Scientist: The target is a DUF551 domain-containing protein from Novosphingobium sp. ES2-1: MTTDWKPISTAPKNEAGEFLGPTILIYYQADGLPWPAYWGPSSDSRIDGAWMCADDDAGEFRTEDVTHWMPLPPAPTPQEARHD

Our starting antibody Fv, numbered sequentially along each chain, is: VH: EVQLQQSGPVLVKPGASVKISCKASGYTFLSYIMHWVRQSNGKSLEWIGRIIPQISSTSYKHNFKDKASLTVDKSSSTAYMELHSLTSEDSAVYYCARRRFAYWGQGTTLTVSS VL: QAVVTQESALTTSPGETVTLTCRSSTGAVTDGRNANWVQEKPDHLFTGLIAGTRPVGPGVPARFSGSLIGDKAALTITGAQTEDEAIYFCALLYNNVWVFGGGTKLTVL

A model of the two together, with the target as the first chain:
Amino acid sequence: MTTDWKPISTAPKNEAGEFLGPTILIYYQADGLPWPAYWGPSSDSRIDGAWMCADDDAGEFRTEDVTHWMPLPPAPTPQEARHD
Amino acid sequence: EVQLQQSGPVLVKPGASVKISCKASGYTFLSYIMHWVRQSNGKSLEWIGRIIPQISSTSYKHNFKDKASLTVDKSSSTAYMELHSLTSEDSAVYYCARRRFAYWGQGTTLTVSS
Amino acid sequence: QAVVTQESALTTSPGETVTLTCRSSTGAVTDGRNANWVQEKPDHLFTGLIAGTRPVGPGVPARFSGSLIGDKAALTITGAQTEDEAIYFCALLYNNVWVFGGGTKLTVL
């Protein structure tokens, strides 16, 4: 099973005019790590929003460093976790 | 339209457990955090915890870690909160609320009476 | 540990601008994106209003806005209406734990 990262420009930000987006997995190149994130409020009032850590405490990601996304994968099952 | 429909009021004795449901419609259920909050009689709101439905990842306020258990049923788009070892101090109205408290269920009144 | 403090009650009139505040016991509110505002109407009708500075969705009237004012988070109603009579709660985030304020009862006369 391969993981296909998509360009961040294609990421879902909201549904039907909502301002708070669904949880996805983003790739944050400044850390070299994937993070669960959603589109939400920015600390910069001049822009519409920013990628936010799904737990909120890690805060706002820098826009230029969020390069790719994919759907958040489901939790592993005990059988799946043993055999991947 | 986003809707969160909760199960009806519950009357139980101390020591019991109950399971409150929150059925979601009008959005992609698995993609949004679900919060649980209670309002005791005459008191402010108290955050209990949240679940990330896609991965069943839970987080709880410390005093609720042994009181509440959050789960989801993906096929029915329903979130559940089970409350354990109930006492009269757990009597409250319990709510589910979507990410950042944007949309709320109608509340479930729990009465724990000896 | 953390306590979130709001005015217990405020009174305004239709057409007036009113500001509700949300104070943290741990210091200045320096990150407005973590403040959330919720409206409670009779009977236990809760609706989200503001996440940070932004409305939570298209159903939130444009007269509601969020900001930081000094060391507090603030909810401003620009041109209050009689239907805005309600209890308003703020919530602040502390290390993955949401803490609600005691609520402000807004009366519109």
């Amino acid at each position: 099973m391969t993981t296909d990262w998509k360009p961040i420009s294609t990421a879902p930000k909201n549904e039907a005019g909502e301002f708070l987006g669904p949880t996805i997995l983003i790739y944050y190149q400044a850390d070299g790590l994937p993070w669960p994130a959603y589109w939400g409020p920015s600390s910069d009032s001049r822009i519409d929003g920013a990628w936010m850590c799904a737990d909120d405490d890690a805060g706002e990601f820098r826009t230029e460093d969020v390069t790719h996304w994919m759907p958040l994968p489901p939790a592993p099952t005990p059988q799946e976790a043993r055999h991947d | 339209e986003v809707q969160l429909q909760q199960s009806g009021p519950v009357l139980v004795k101390p020591g019991a457990s109950v399971k409150i449901s929150c059925k979601a419609s009008g959005y992609t259920f698995l993609s949004y955090i679900m919060h649980w909050v209670r309002q005791s009689n005459g008191k402010s709101l108290e955050w209990i915890g949240r679940i990330i439905p896609q991965i069943s990842s839970t987080s709880y306020k410390h005093n609720f870690k042994d009181k509440a258990s959050l789960t989801v049923d993906k096929s029915s788009s329903t979130a559940y909160m089970e409350l354990h070892s109930l006492t009269s101090e757990d009597s409250a109205v319990y709510y589910c609320a979507r990410r950042r408290f944007a949309y709320w269920g109608q509340g479930t009144t729990l009465t724990v009476s000896s | 540990q953390a306590v979130v403090t709001q005015e217990s009650a405020l009174t305004t009139s239709p057409g007036e601008t009113v500001t509700l505040t949300c104070r943290s016991s741990t210091g200045a509110v320096t990150d407005g994106r973590n403040a959330n505002w919720v409206q409670e109407k009779p009977d236990h009708l809760f609706t989200g209003l503001i996440a940070g500075t932004r409305p939570v969705g298209p159903g939130v009237p444009a007269r509601f806005s969020g900001s930081l004012i000094g060391d507090k988070a603030a909810l401003t109603i620009t041109g209050a209406q009689t239907e805005d009579e309600a209890i308003y709660f703020c919530a602040l985030l502390y290390n993955n734990v949401w803490v609600f304020g005691g609520g402000t009862k807004l009366t519109v006369l």

Where is the site?

Colleague: Mostly on target loops: around L20, P41 and L72, and along the acidic D55–D57 stretch. All structures and outcomes here are computed, not measured. Each trial is compared with the parent sequence, the best so far. Residues without a chain label are the target's.

Scientist: Heavy-chain Y27 grazes E15. Light-chain V56 skims E18–L20, P58 meets G17, and N95 hydrogen-bonds to D57. Does combining heavy-chain Y27->R with light-chain V56->I, P58->L and N95->Y reduce affinity?

Colleague: Yes, predicted affinity falls sharply. No reliable binding arrangement emerges, so contacts cannot explain why.

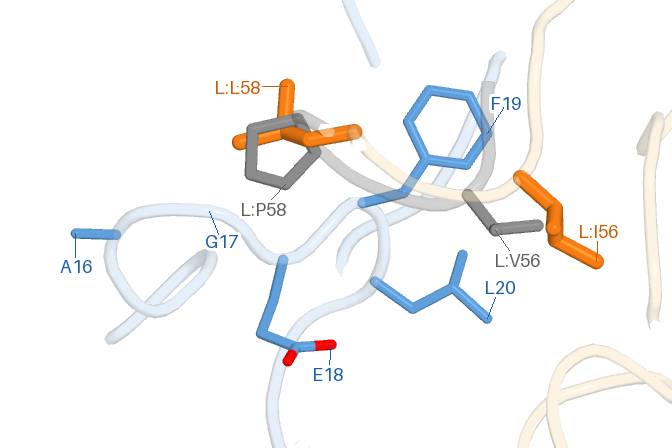
Light-chain P58->L and V56->I near target A16–L20, with old side chains gray, new ones orange and target residues blue. Dashes in these pictures mark polar contacts in a single prediction; a bond that most other predictions lack is treated as absent in the text.

Scientist: Heavy-chain S31 and R99 hydrogen-bond to T23; light-chain N34 lacks steady contacts. Should heavy-chain S31->G and R99->V with light-chain N34->F keep, gain or lose binding?

Colleague: Likely to lose it, heavily. The complex is too uncertain to suggest a cause.

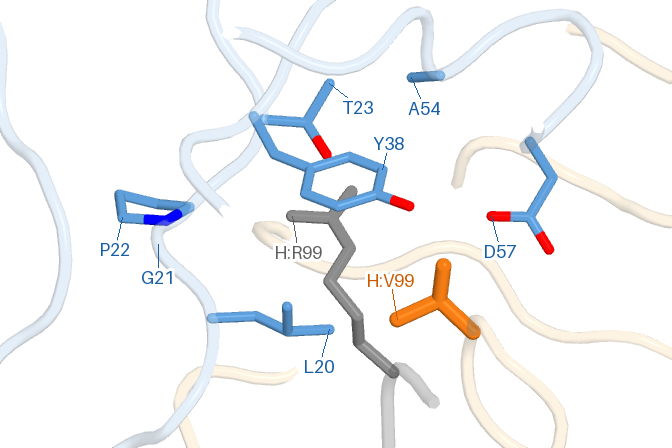
Heavy-chain R99->V near target G21, T23 and Y38.

Scientist: Heavy-chain R99 also touches G21 and Y38. Is heavy-chain R99->Q with light-chain N34->Y and V56->I harmful or helpful?

Colleague: Helpful, in the prediction, and all three enter the parent sequence. Glutamine keeps the G21 backbone bond and Y38 contact, tyrosine hydrogen-bonds to A58's backbone, and isoleucine rests against L20. Added packing may outweigh the polar contacts lost.

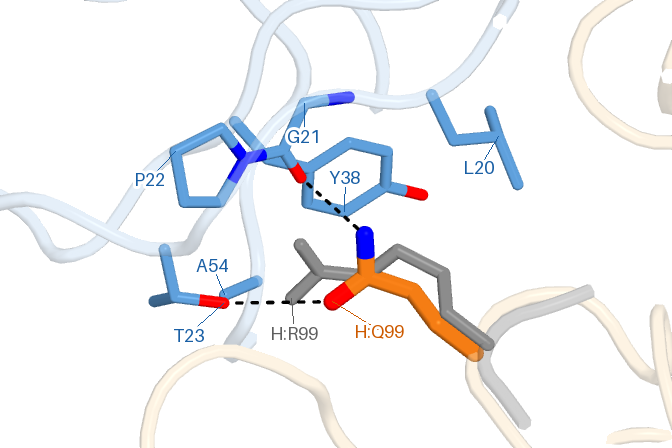
Heavy-chain R99->Q near target G21, T23 and Y38.

Scientist: Heavy-chain I33 and I52 flank A54; light-chain R54 hydrogen-bonds to the S45 and I47 backbones. Do heavy-chain I33->L and I52->L with light-chain R54->H cost us anything?

Colleague: Yes, predicted binding drops. Both leucines pull away from A54, and histidine touches only P41. Isoleucine's branching may fit around that small alanine better.

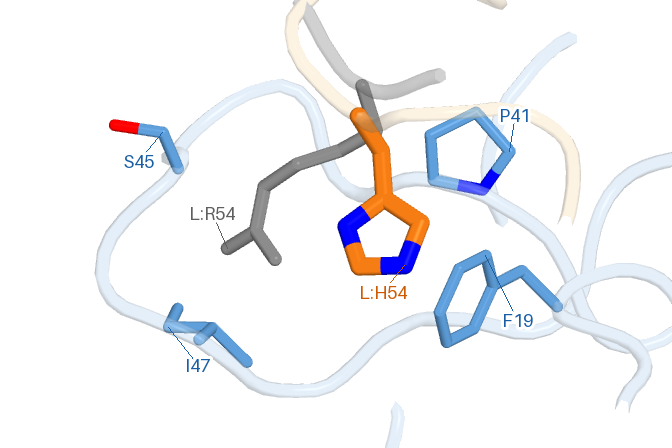
Light-chain R54->H near target P41, S45 and I47.

Scientist: Heavy-chain I55 touches L72, S56 is free, and R100 contacts L20 and Y38; light-chain N96 bonds to the D56 and D57 backbones. Should I worry about heavy-chain I55->L, S56->E and R100->L with light-chain N96->K?

Colleague: No, they should enhance predicted binding, and all join the parent sequence. Heavy-chain L55 retains L72, E56 reaches A75, and L100 meets L20, Y38 and D57. Light-chain K96 forms a salt bridge with D55. Leucine plausibly suits the nonpolar patch and lysine the acidic loop, though neither is isolated.

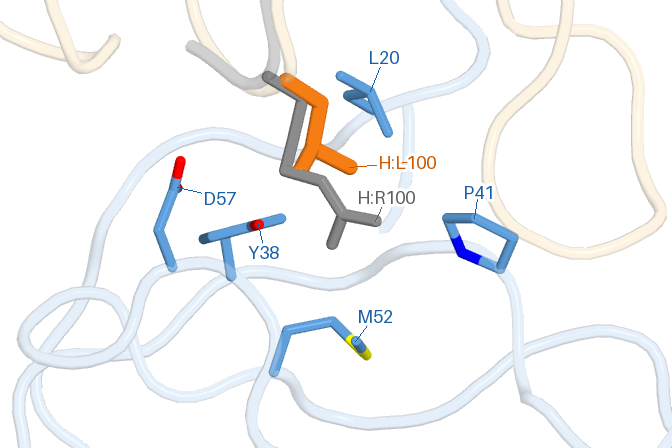
Heavy-chain R100->L near target L20, Y38 and D57.

Scientist: Heavy-chain Y32 covers L20–P22 and Q54 bonds to L72's backbone; light-chain L93 lies along D56–A58. Do heavy-chain Y32->S and Q54->M with light-chain L93->N and K96->M reduce affinity?

Colleague: Yes, predicted affinity decreases. Serine loses contact, asparagine nearly does, and the methionines forfeit the L72 bond and D55 bridge. Any of these could contribute.

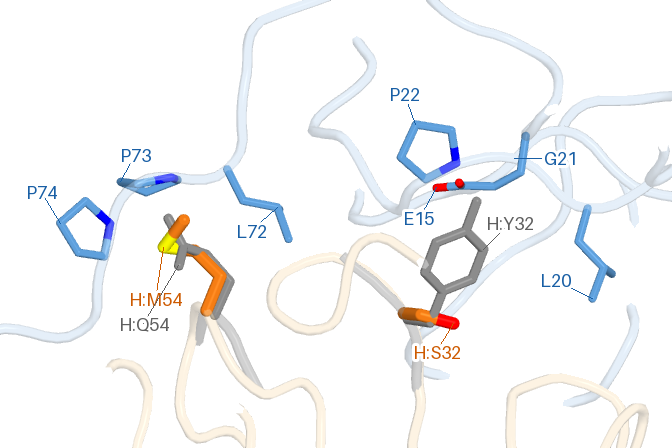
Heavy-chain Q54->M and Y32->S near target L20–P22 and L72–P74.

Scientist: Light-chain Y34 now touches P41, M52 and A58. What is expected from light-chain Y34->S and I56->L, the latter beside L20, with heavy-chain I33->L and L100->F, beside A54 and Y38?

Colleague: Likely a large loss of binding. Serine reaches nothing steadily, heavy-chain L33 only brushes A54, and light-chain L56 shifts to F19. Phenylalanine retains L20 and Y38, so the trouble may be thinner packing elsewhere.

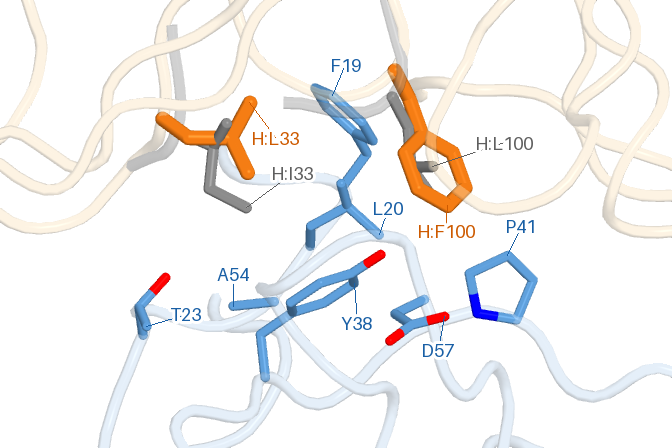
Heavy-chain L100->F and I33->L near target L20, Y38 and A54.

Scientist: Light-chain P55 touches F19, which G57 grazes. Are light-chain P55->F, I56->A and G57->N harmful or helpful, with heavy-chain Y32->R beside L20–P22?

Colleague: Very harmful, the prediction says. Arginine bridges to E15, but alanine abandons L20 and light-chain R54 loses its S45 and I47 bonds. Replacing proline and glycine may reshape that light-chain loop.

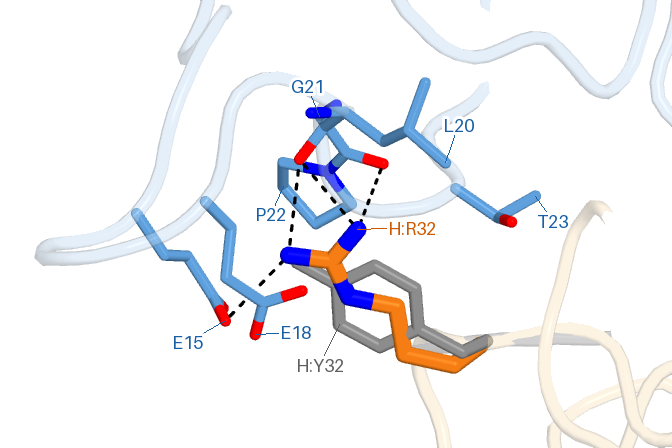
Heavy-chain Y32->R near target E15 and L20–P22.

Scientist: Do light-chain Y34->L, P55->S, G57->V and K96->Y cost us anything, given the parent's contacts with P41, F19 and D55?

Colleague: Yes, modelled binding weakens. Leucine keeps only M52, serine leaves F19 as valine meets it, and tyrosine touches D57. Losing the D55 salt bridge may matter.

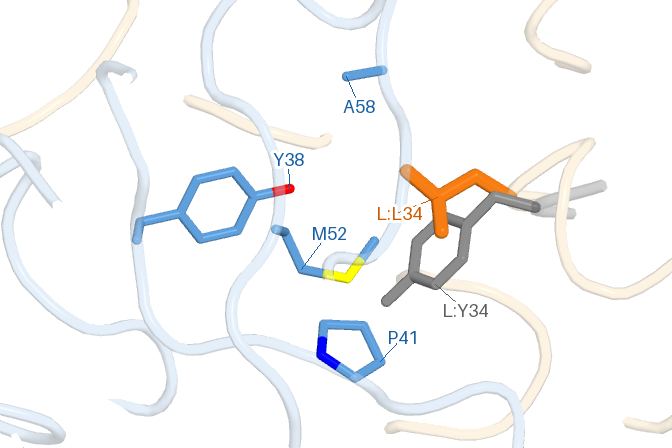
Light-chain Y34->L near target P41, M52 and A58.

Scientist: Heavy-chain Y32 and light-chain Y34 bond to the L20 and P41 backbones respectively; light-chain A51 touches P41. Might heavy-chain Y32->W with light-chain Y34->W and A51->F wreck binding?

Colleague: Binding is predicted to worsen. Both backbone bonds vanish, and light-chain W34 moves to S43 while phenylalanine occupies P41 and M52. The larger rings may compete for room.

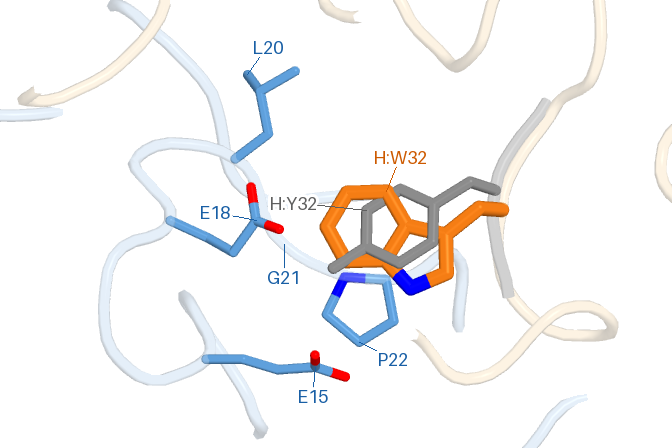
Heavy-chain Y32->W near target L20–P22.

Scientist: Heavy-chain S31 holds T23; light-chain D31 skims S43, G32 is free, and Y34 holds P41. Do heavy-chain S31->D and light-chain D31->T, G32->S and Y34->L reduce affinity?

Colleague: No, predicted affinity stays about steady, and the parent sequence stands. Aspartate keeps the T23 bonds despite nearby E15's like charge; threonine and serine change little. Leucine loses contact, so that tyrosine appears dispensable here.

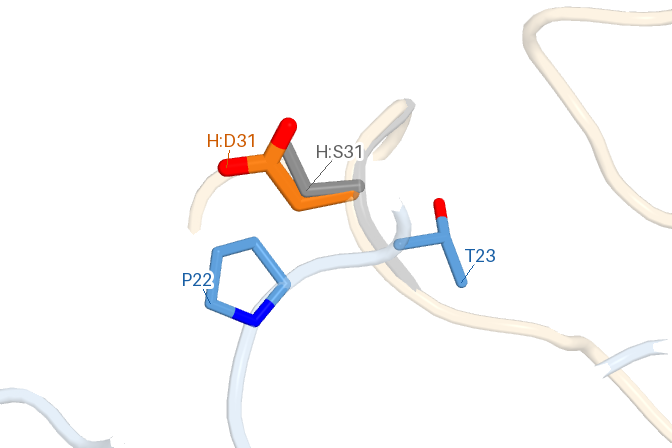
Heavy-chain S31->D near target P22 and T23.

Scientist: Heavy-chain Y32 covers L20–P22 and L55 touches L72; light-chain R54 grips S45 and I47. Should heavy-chain Y32->E and L55->A with light-chain R54->Y keep, gain or lose binding?

Colleague: A steep loss is expected. Alanine still touches L72, but glutamate retains only L20, and tyrosine meets F19 and P41 without arginine's bonds. Reduced backbone recognition is a plausible cause.

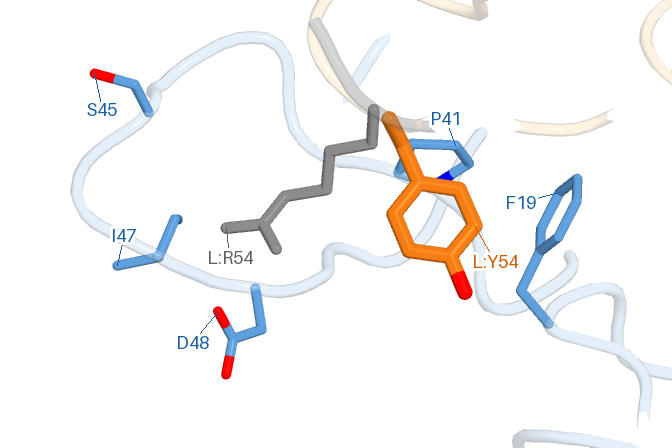
Light-chain R54->Y near target F19, P41, S45 and I47.

Scientist: Heavy-chain Q99 bonds to G21; light-chain D31 and Y34 sit by S43 and P41. Is heavy-chain Q99->V with light-chain D31->T and Y34->F harmful or helpful?

Colleague: Neither, as modelled, so the parent stays. Valine keeps L20 and Y38, threonine meets S43, and phenylalanine preserves the ring's contacts. Packing may compensate for the missing hydrogen bonds.

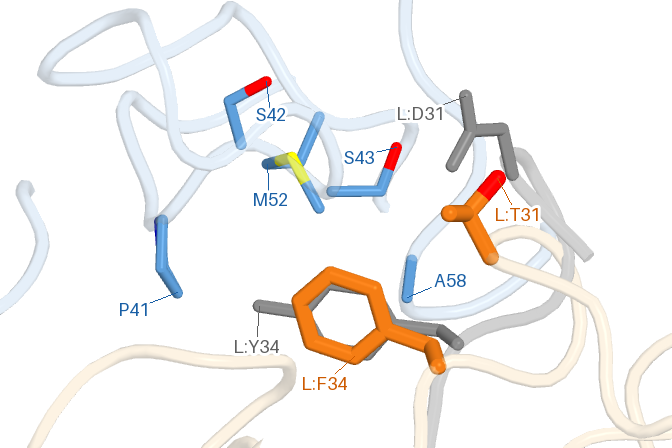
Light-chain Y34->F and D31->T near target P41, S43 and M52.

Scientist: Heavy-chain S31 holds T23 and A102 is free; light-chain R54 bonds to S45 and I47. Do heavy-chain S31->D and A102->G with light-chain R54->H cost us anything?

Colleague: No, predicted binding improves, and the parent sequence takes all three. Aspartate keeps T23, glycine makes no steady contact, and histidine bonds to the S42 and I47 backbones. Histidine lacked those bonds in its earlier, losing trial, so its fit probably depends on the accompanying swaps.

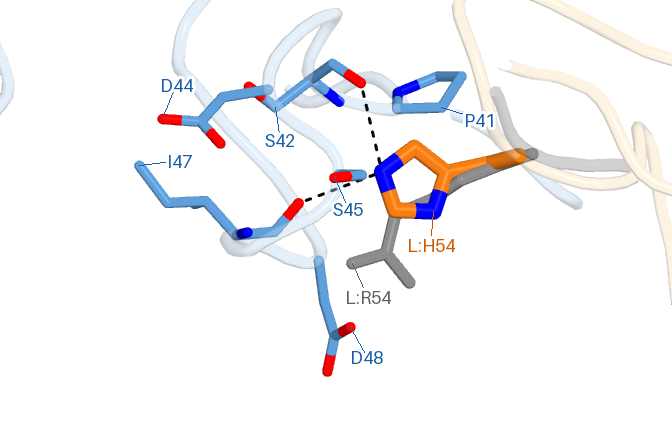
Light-chain R54->H near target P41, S42, I47 and D48.

Scientist: Heavy-chain R50 bridges D55 and D57; light-chain D31, Y34 and L93 touch S43, M52 and A58 respectively. Should I worry about heavy-chain R50->K with light-chain D31->N, Y34->N and L93->I?

Colleague: Yes, binding is predicted to worsen. Lysine bonds only to A54's backbone, and the light-chain replacements make glancing contacts. Arginine's broad charged tip may span two aspartates better.

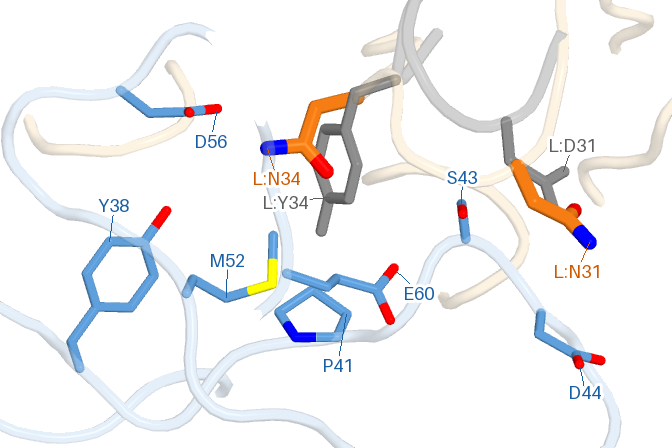
Light-chain Y34->N and D31->N near target P41, S43 and M52.

Scientist: Heavy-chain I33 touches A54 and Q54 bonds to L72; light-chain D31 meets S43. Do heavy-chain I33->D and Q54->L with light-chain D31->H reduce affinity?

Colleague: Yes, predicted affinity plunges. Histidine gains S43 bonds, but leucine loses the L72 bond, and the new aspartate sits near D56, probably repelling it.

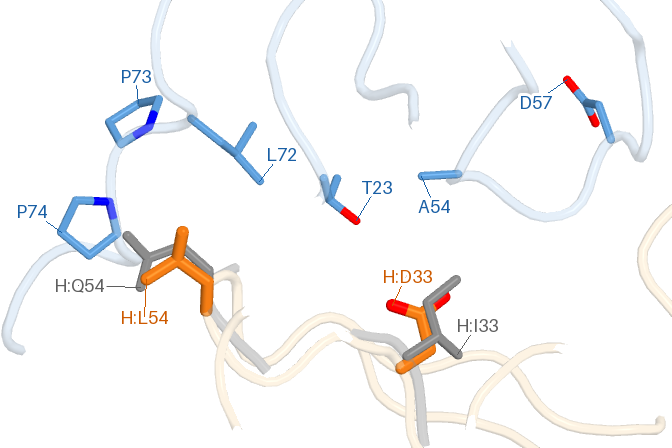
Heavy-chain Q54->L and I33->D near target A54, D57 and L72–P74.

Scientist: Heavy-chain Y32 covers L20 and G21, and R98 bridges E18; light-chain I56 touches F19. What is expected from heavy-chain Y32->K and R98->Y with light-chain I56->Y?

Colleague: Likely a loss of binding. Lysine takes over the E18 bridge, heavy-chain Y98 merely grazes E18, and light-chain Y56 keeps F19. Heavy-chain positions 32 and 100 both leave L20, which may explain it.

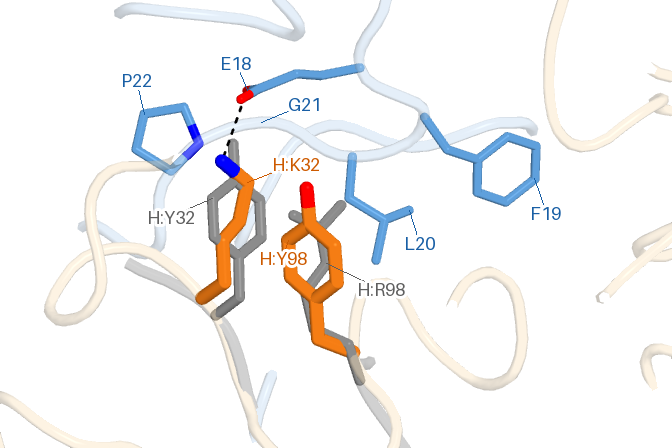
Heavy-chain Y32->K and R98->Y near target E18–P22.

Scientist: Which design is best overall?

Colleague: The current parent sequence, with a confidently modelled interface and far better predicted binding than the start: VH: EVQLQQSGPVLVKPGASVKISCKASGYTFLDYIMHWVRQSNGKSLEWIGRIIPQLESTSYKHNFKDKASLTVDKSSSTAYMELHSLTSEDSAVYYCARQLFGYWGQGTTLTVSS VL: QAVVTQESALTTSPGETVTLTCRSSTGAVTDGRYANWVQEKPDHLFTGLIAGTHPIGPGVPARFSGSLIGDKAALTITGAQTEDEAIYFCALLYNKVWVFGGGTKLTVL

It carries heavy-chain S31->D, I55->L, S56->E, R99->Q, R100->L and A102->G, plus light-chain N34->Y, R54->H, V56->I and N96->K.

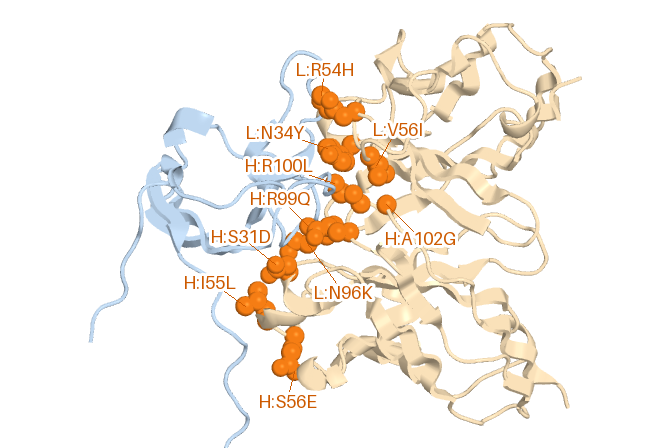
The final complex, target pale blue and binder pale orange, with changed side chains as orange spheres.

Scientist: What does this target want?

Colleague: The predictions favor positive charges facing its acids: heavy-chain R50 and light-chain K96 at the D55 loop, and heavy-chain R98 at E18. They favor nonpolar packing from heavy-chain Y32 and L100 on L20, heavy-chain I33 and I52 on A54, and light-chain I56 on F19. Heavy-chain Q54 and light-chain H54 supply hydrogen bonds to target backbone. Light-chain position 34 suits tyrosine but can tolerate phenylalanine or leucine.

Swaps always came in groups, so individual credit is uncertain. Still, the predictions argue against replacing heavy-chain Y32 or light-chain P55 and G57, removing the D55 salt bridges, or placing an acid beside D56.